The starting design was a 65-residue, three-helix minibinder directed at a peptidase C39 domain-containing protein from Leuconostoc. Nothing was tested in the laboratory: all structures and effects on binding were predicted by a model.

Target sequence: MRQQTFQYIAQADEMGCGVAALAMVISYHGACPPLATLRQMTATGPDGTTAYQLLTAAKTLHFDTVALQANQTLFTQPDLPLPMIAHMRQLTGDYHYVVIYGRTAHTLDIADPDPSVGQIRLGITAFARLWTGVALLFTPTSETAR

Starting binder sequence: MSKRERVYFLAEEIIDSELSGIGIKPSPKEMEEIIENFFDLKEKKGMTAQEAIDESIKEFLERRQ

Predicted complex (target, then binder):
């Protein structure tokens, strides 16, 4: 039986945070295409990757997806599928994606595709100040989950 | 926002949250000193962001005692 472990994947460049975040989610559940292939599948451009582009690529890779506008009460859900992607607030209007791959009652385990940040633990209240409220949830379809 | 400014903001939020959890509110000057130490630990000592956060908080608390 394969034991699931979370593997950190850094973004290849400044525009690749969404692609790397998606790669971390896919890799947790099984085989992941190379980052270059994922970048093509998401149509990542000079301005990065939209949530729609990430979800569309994941559906092609046999994931059911949900996009939510939420607040920190999301993390009170007992069956929240992890890893998930969160869209982070930018002071300058730029966007950034991180992966939430674990949690306690009070903290989140965050993998930021920017290697200058990497993996950190963040209190849920502090996370909520940095978070736009956009959450992307992923579950393998019956064809990928066995 | 520049990459360094984003890391600064993130570190400030985490450090403030952790110190608040033990009942400590650093002055603006103290917070600046903690964050400068954080960047020194990351950039000059090669620590990960989490290691640098933990160590900068530890060193700050040691100075207060």
């Amino acid at each position: 039986m394969r034991q699931q472990t979370f593997q950190y994947i850094a973004q290849a460049d400044e525009m690749g945070c969404g692609v790397a975040a998606l790669a971390m989610v896919i890799s947790y559940h099984g085989a992941c295409p190379p980052l270059a292939t994922l970048r093509q599948m998401t149509a990542t451009g000079p301005d990065g990757t939209t949530a729609y582009q990430l979800l569309t690529a994941a559906k092609t890779l046999h994931f059911d997806t949900v996009a939510l506008q939420a607040n920190q009460t999301l993390f009170t859900q007992p069956d929240l599928p992890l890893p998930m992607i969160a869209h982070m607030r930018q002071l300058t209007g730029d966007y950034h994606y991180v992966v939430i791959y674990g949690r306690t009652a009070h903290t989140l385990d965050i993998a930021d595709p920017d290697p200058s940040v990497g993996q950190i633990r963040l209190g849920i209240t502090a996370f909520a100040r940095l978070w736009t409220g956009v959450a992307l949830l992923f579950t393998p379809t019956s064809e990928t989950a066995r | 926002m520049s990459k360094r400014e984003r890391v600064y903001f993130l570190a400030e939020e985490i450090i403030d949250s952790e110190l608040s959890g033990i009942g400590i509110k650093p002055s603006p000057k103290e917070m600046e000193e903690i964050i400068e130490n954080f960047f020194d630990l990351k950039e000059k000592k090669g620590m990960t962001a989490q290691e640098a956060i933990d160590e900068s908080i530890k060193e700050f608390l040691e100075r207060r005692q």

Helix 1 made most of the contacts. Its R6 lay against target H96 and formed salt bridges with target D112 and D114. Further along, L10 rested on target V117 and I120, I14 on L122, F9 on L130, and E13 on L130 and R129, with which it paired charges. Elsewhere on the binder, M1 touched target L91, A49 met V117, and Q50 lay against I120. Binder K42 and Q50 hydrogen-bonded to the target backbone at S116 and R121, respectively.

## Mutant 1: R6P and L10M

With R6P and L10M in helix 1, the binder was far less likely to bind than the starting design, by the model. It could no longer be placed reliably on the target. Proline removes arginine's charge and tends to break helices, while methionine is more flexible than leucine. Either swap could have contributed.

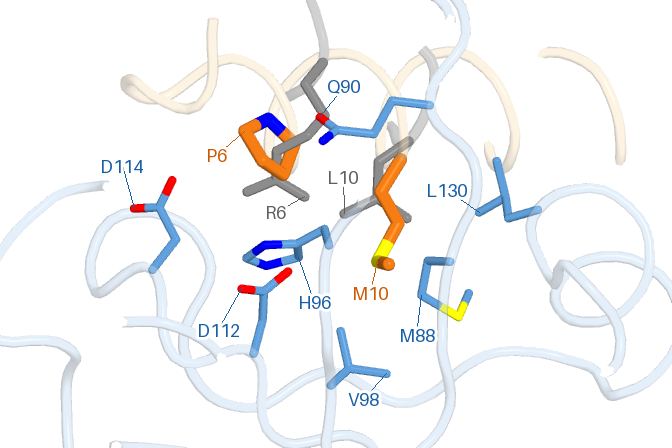
R6P and L10M near target H96, D112 and D114, with old side chains in gray, new ones in orange and target residues in blue. These views use one predicted model apiece and draw its polar contacts as dashes; the text follows the consensus of the predictions, so the two can differ.

## Mutant 2: A49I

A49I, in helix 3, made a poorer predicted binder. Alanine had fitted against target V117, whereas with isoleucine the binder's placement became uncertain. A branched side chain probably needed more room than this spot offered.

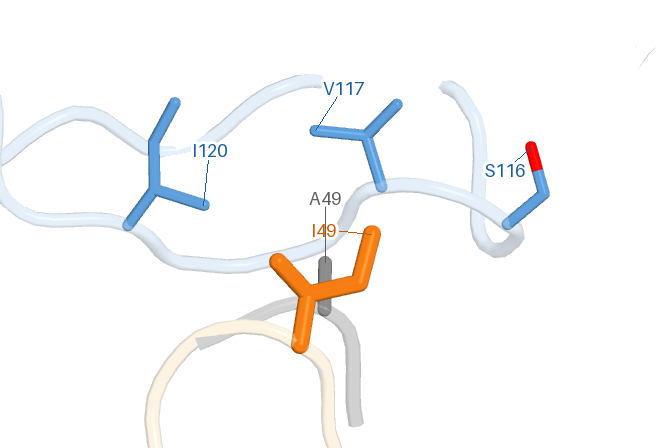
A49I beside target S116, V117 and I120.

## Mutant 3: R6N

R6N left the prediction about level. Asparagine gave up the contacts with target H96, D112 and D114 and hydrogen-bonded to target Q90. Binder V7 gained target S116 and binder I14 gained I120, while binder L10 lost I120 and E13 lost L130. These new contacts may have offset the missing salt bridges. The swap was not kept.

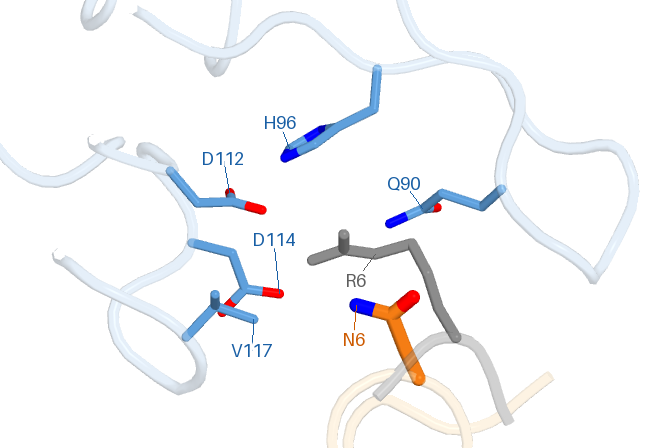
R6N among target Q90, H96, D112 and D114.

## Mutant 4: E12Q and E32K

E12Q in helix 1 and E32K in helix 2 together made little difference to predicted binding. Neither position held a lasting target contact before or after. Binder K3 reached target E14, while binder M1, R6 and E13 stopped packing against target L91, H96 and L130, respectively. The starting design remained the best so far.

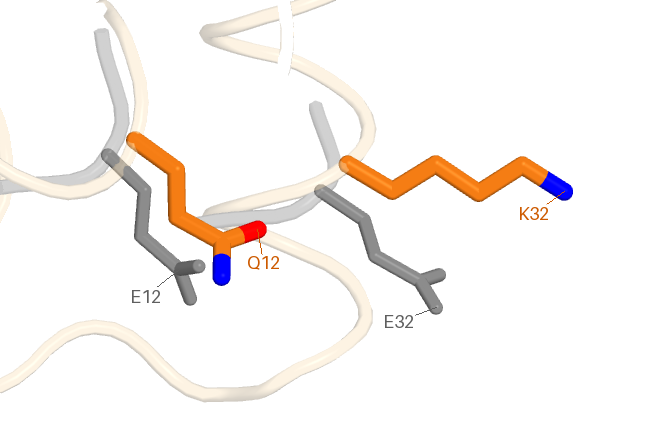
E12Q and E32K, with no target residue near enough to draw.

## Mutant 5: F9L

The modelled interface was about as good with F9L as without it. Phenylalanine had rested on target L130, whereas the smaller leucine only grazed target L91. The ring's contact with L130 therefore seemed dispensable, but the swap offered no advantage and was dropped.

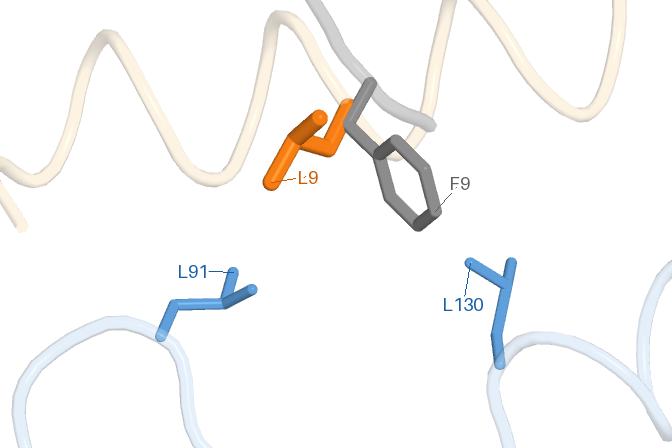
F9L near target L91 and L130.

## Mutant 6: E13V

E13V came out ahead in the prediction. Valine surrendered the salt bridge to target R129 but still lay against R129 and L130, and added A126. Binder D16, a helical turn away, took over the charge pairing with R129. A compact nonpolar group probably suited this largely hydrophobic patch better than a carboxylate, which is costly to strip of water. This became the best design so far.

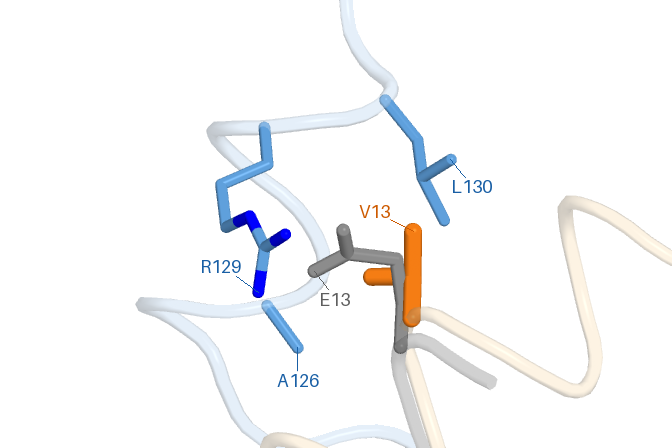
E13V against target A126, R129 and L130.

## Mutant 7: I22A

I22A, in helix 1, neither helped nor hurt appreciably in the prediction. Neither side chain engaged the target steadily, so trimming this position took nothing evident from the interface. Isoleucine stayed.

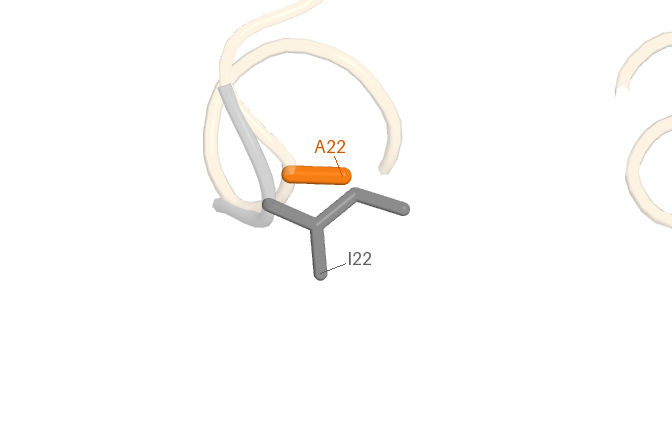
I22A, with no target residue close enough to show.

## Mutant 8: S17D

With S17D, the modelled interface improved. Serine had only brushed target A126, whereas the larger aspartate settled against it. The closer fit may explain the gain, since the new charge found no salt-bridge partner and binder D16 lost its pairing with target R129. S17D joined E13V in the best design so far.

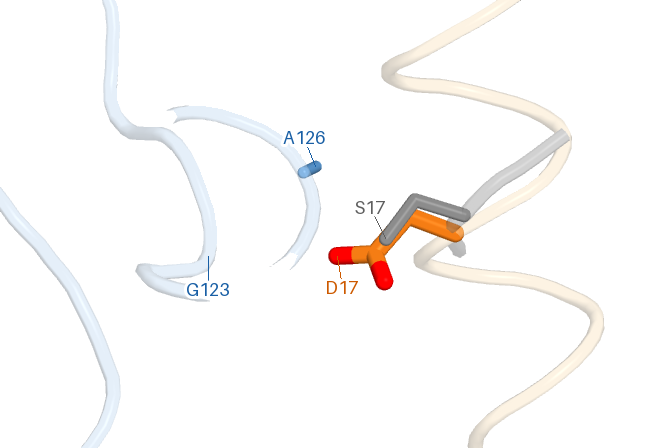
S17D beside target G123 and A126.

## Mutant 9: L10F

L10F produced a much poorer predicted binder. Phenylalanine kept leucine's contacts with target V117 and I120 and also reached L130, and binder D16 paired with target R129 again. However, binder Q50 stopped packing against target R121. The bulky ring may have disturbed the seating of the helices, and the added contacts did not compensate. The swap was discarded.

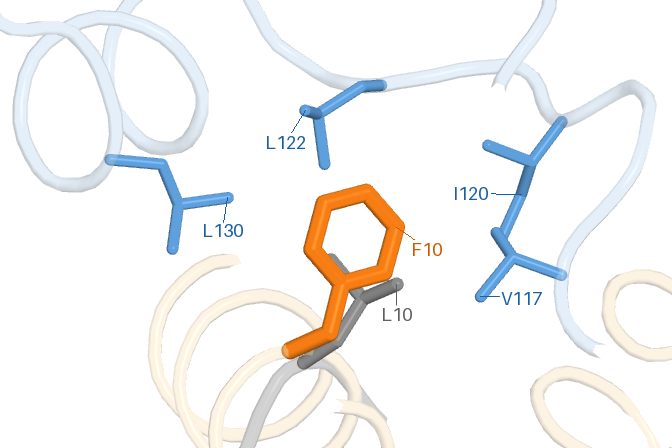
L10F among target V117, I120, L122 and L130.

## Mutant 10: S20A

S20A was about as likely to bind as the best design so far, by the model. This helix 1 position had no persistent target contact with either residue. Alanine generally favors helices, but that brought no evident benefit, and serine was retained.

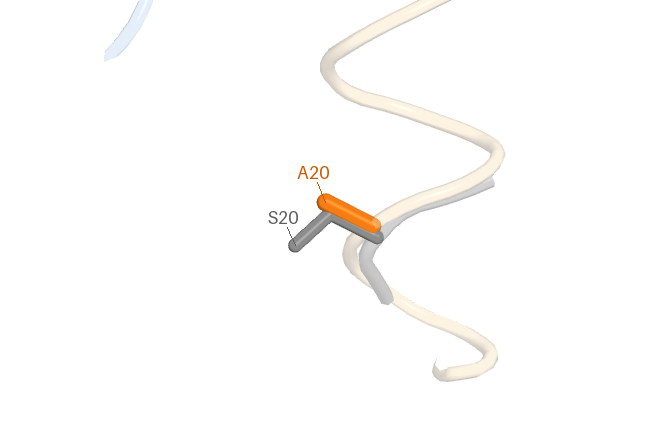
S20A, with no target residue within drawing range.

## Mutant 11: F9Y and G21N

Combining F9Y and G21N in helix 1 gave a better predicted binder. Tyrosine preserved the ring's contact with target L130 and extended to L91, while position 21 stayed clear of the target. Salt bridges also appeared between binder K3 and target D114 and between binder D16 and target R129. Tyrosine's longer reach was a plausible contributor, but neither swap was tried alone. Both were carried forward.

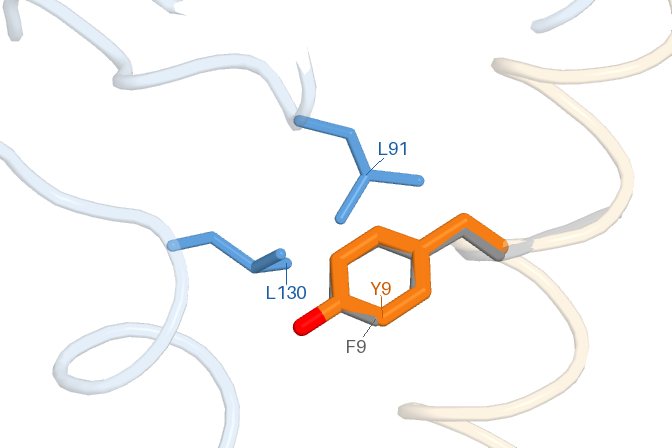
F9Y next to target L91 and L130.

## Mutant 12: R6K and L10K

The mutant carrying R6K and L10K fell far behind in the prediction. Binder R6 had been touching target Q90 and pairing with D112 and D114, and binder L10 had covered target V117 and I120. With the lysines, no dependable binding arrangement emerged. Burying a charge at position 10 was a likely problem, although lysine at position 6 also lacked arginine's broad hydrogen-bonding head. Neither swap was kept.

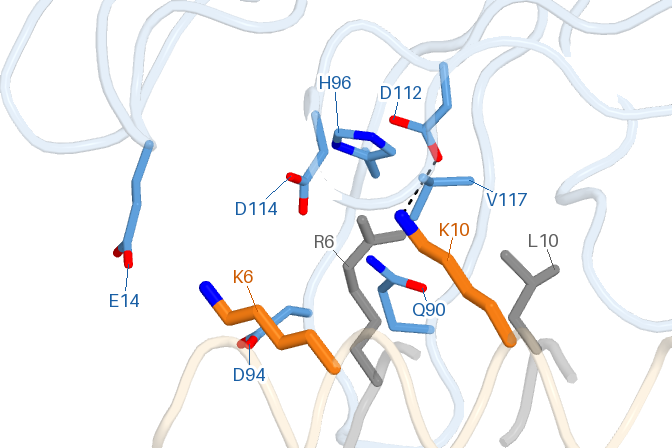
R6K and L10K near target H96, D112, D114 and V117.

## Mutant 13: D16E and I53L

D16E in helix 1 and I53L in helix 3 made the binder more likely to bind, by the model. Glutamate maintained the salt bridge to target R129, and position 53 had no regular target contact in either form. Binder R6 left target Q90, and binder D54 lost a salt bridge to target R121. The contacts did not explain the gain, though both new residues tend to favor helices more than those they replaced. The pair entered the best design so far.

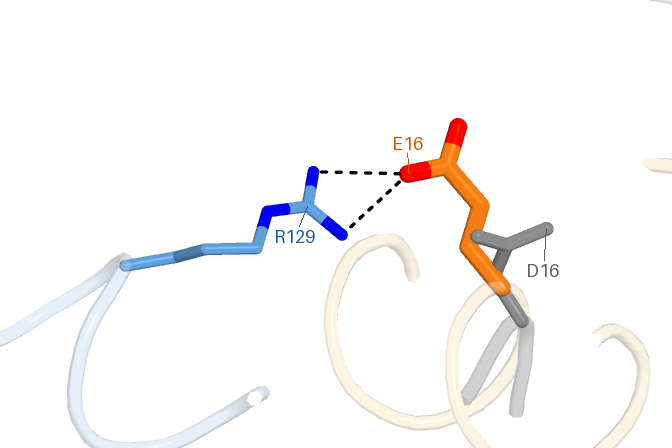
D16E facing target R129.

## Mutant 14: I14L

Under I14L, the modelled interface deteriorated sharply. Both residues lay against target L122, so the contacts alone did not account for the loss. Isoleucine branches nearer the backbone than leucine, and that shape may have mattered for a snug fit. Isoleucine was retained.

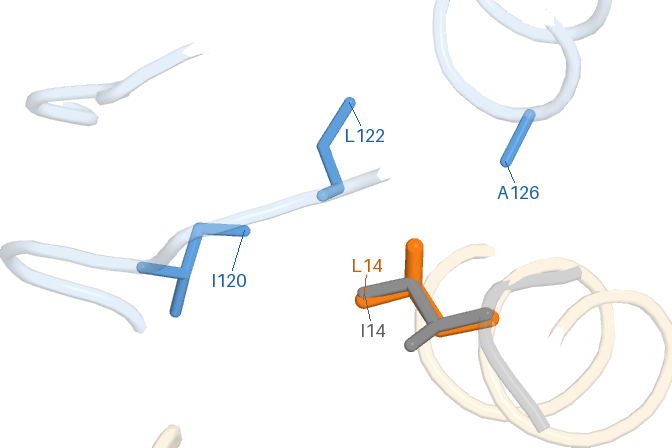
I14L near target I120, L122 and A126.

## Mutant 15: R6M

R6M came out behind in the prediction. Arginine had hydrogen-bonded to target H96, lain against it and paired with D112 and D114, whereas methionine only skimmed target Q90. Asparagine had been tolerated in the starting design, so the trouble was probably losing the charge without gaining a polar interaction in return. Arginine stayed.

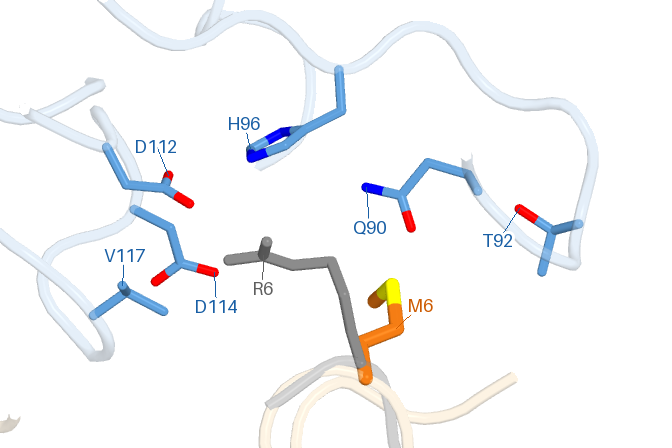
R6M among target Q90, H96, D112 and D114.

## Mutant 16: K3R

Predicted binding held roughly steady with K3R, near the start of helix 1. Arginine lay against target D114 and formed a salt bridge with it, just as lysine had. Either positive side chain appeared to serve, and lysine was left in place.

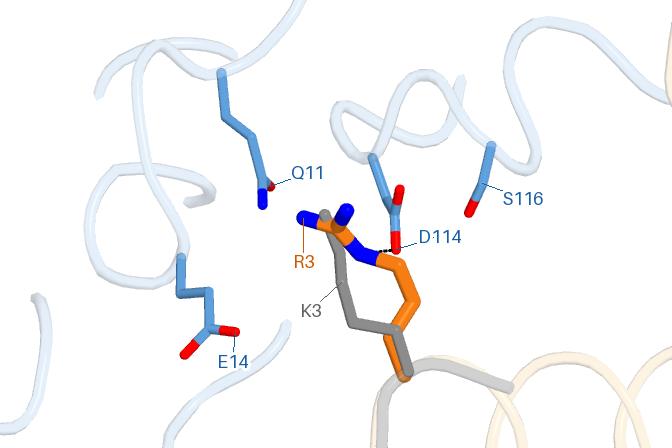
K3R near target E14, D114 and S116.

## Mutant 17: D17G and Q50L

D17G with Q50L made the binder much less likely to bind, by the model, and its position on the target became uncertain. Glycine removed the side chain that had met target A126 and may have loosened helix 1. In helix 3, leucine could not reproduce glutamine's side-chain hydrogen bonding, where Q50 had lain against target I120 and R121 and bonded to the latter's backbone. The two effects could not be separated, and both swaps were dropped.

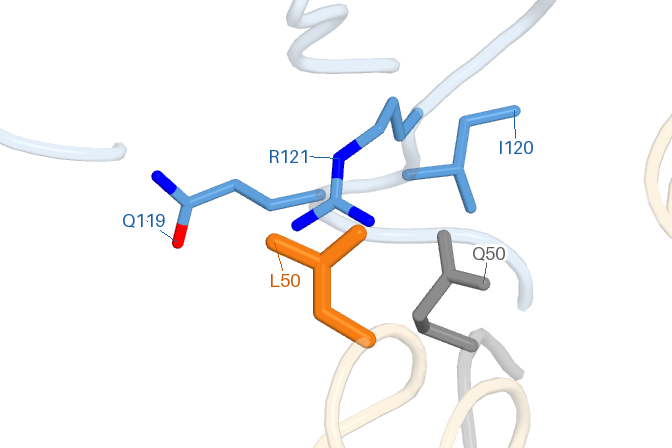
Q50L beside target Q119, I120 and R121.

## Mutant 18: R63K

R63K, near the end of helix 3, finished about even in the prediction. The swap preserved the charge at a position with no sustained target contact before or after. It was not adopted.

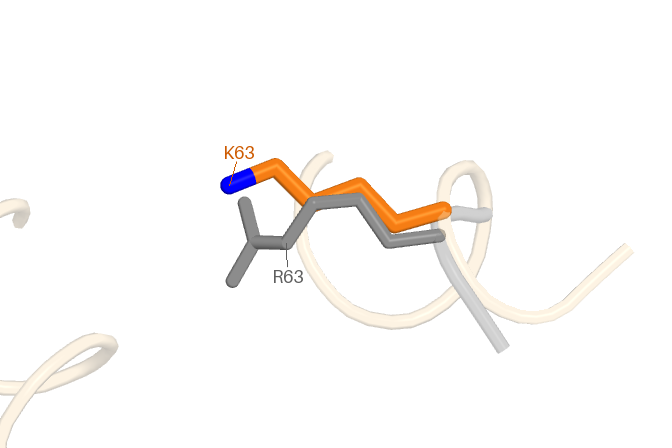
R63K, with no target residue near enough to appear.

## Mutant 19: I22A

I22A, repeated on the best design so far, again left the modelled interface essentially unchanged. Position 22 still made no stable target contact with either side chain, and isoleucine remained.

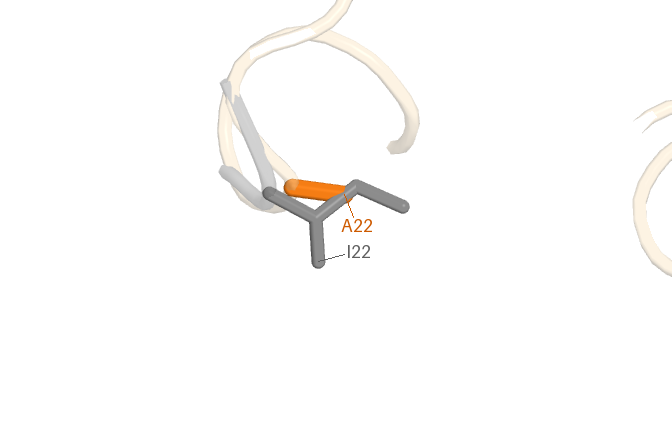
I22A, with no target residue close enough to draw.

## The resulting design

The best design overall was mutant 13, carrying F9Y, E13V, D16E, S17D, G21N and I53L. It was a far better predicted binder than the start, with a confidently modelled interface.

Final binder sequence: MSKRERVYYLAEVIIEDELSNIGIKPSPKEMEEIIENFFDLKEKKGMTAQEALDESIKEFLERRQ

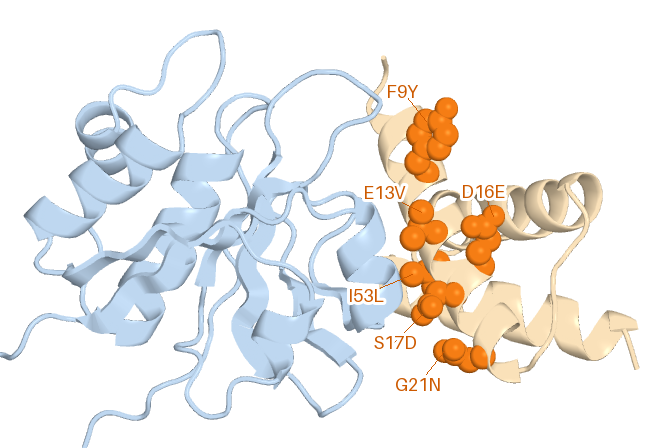
The final complex, with the target in pale blue, the binder in pale orange and side chains that differ from the start as orange spheres.

## What the predictions favored

The predictions favored closely fitted nonpolar side chains at the center of the interface: binder L10 on target V117 and I120, I14 on L122, V13 on A126, R129 and L130, and a small A49 on V117. Shape appeared to matter as much as hydrophobicity. L10F, I14L and A49I were changes to avoid, and lysine or methionine at position 10 appeared only in much poorer double mutants.

Around this center, the predictions favored polar partners. Binder R6 served target H96, D112 and D114. Asparagine was tolerated there, whereas methionine was disfavored and proline risked breaking the helix. Lysine or arginine at binder position 3 paired with target D114, an acid at position 16 paired with R129, and aspartate did better than serine at position 17, against A126. Binder K42 and Q50 held the target backbone at S116 and R121, and removing Q50's polar group together with D17's side chain was strongly disfavored.

Binder Y9 arrived in a favorable pair, but was not among the final design's steady contacts. The swaps at binder positions 12, 20, 22, 32 and 63, none of which steadily touched the target, offered little predicted gain.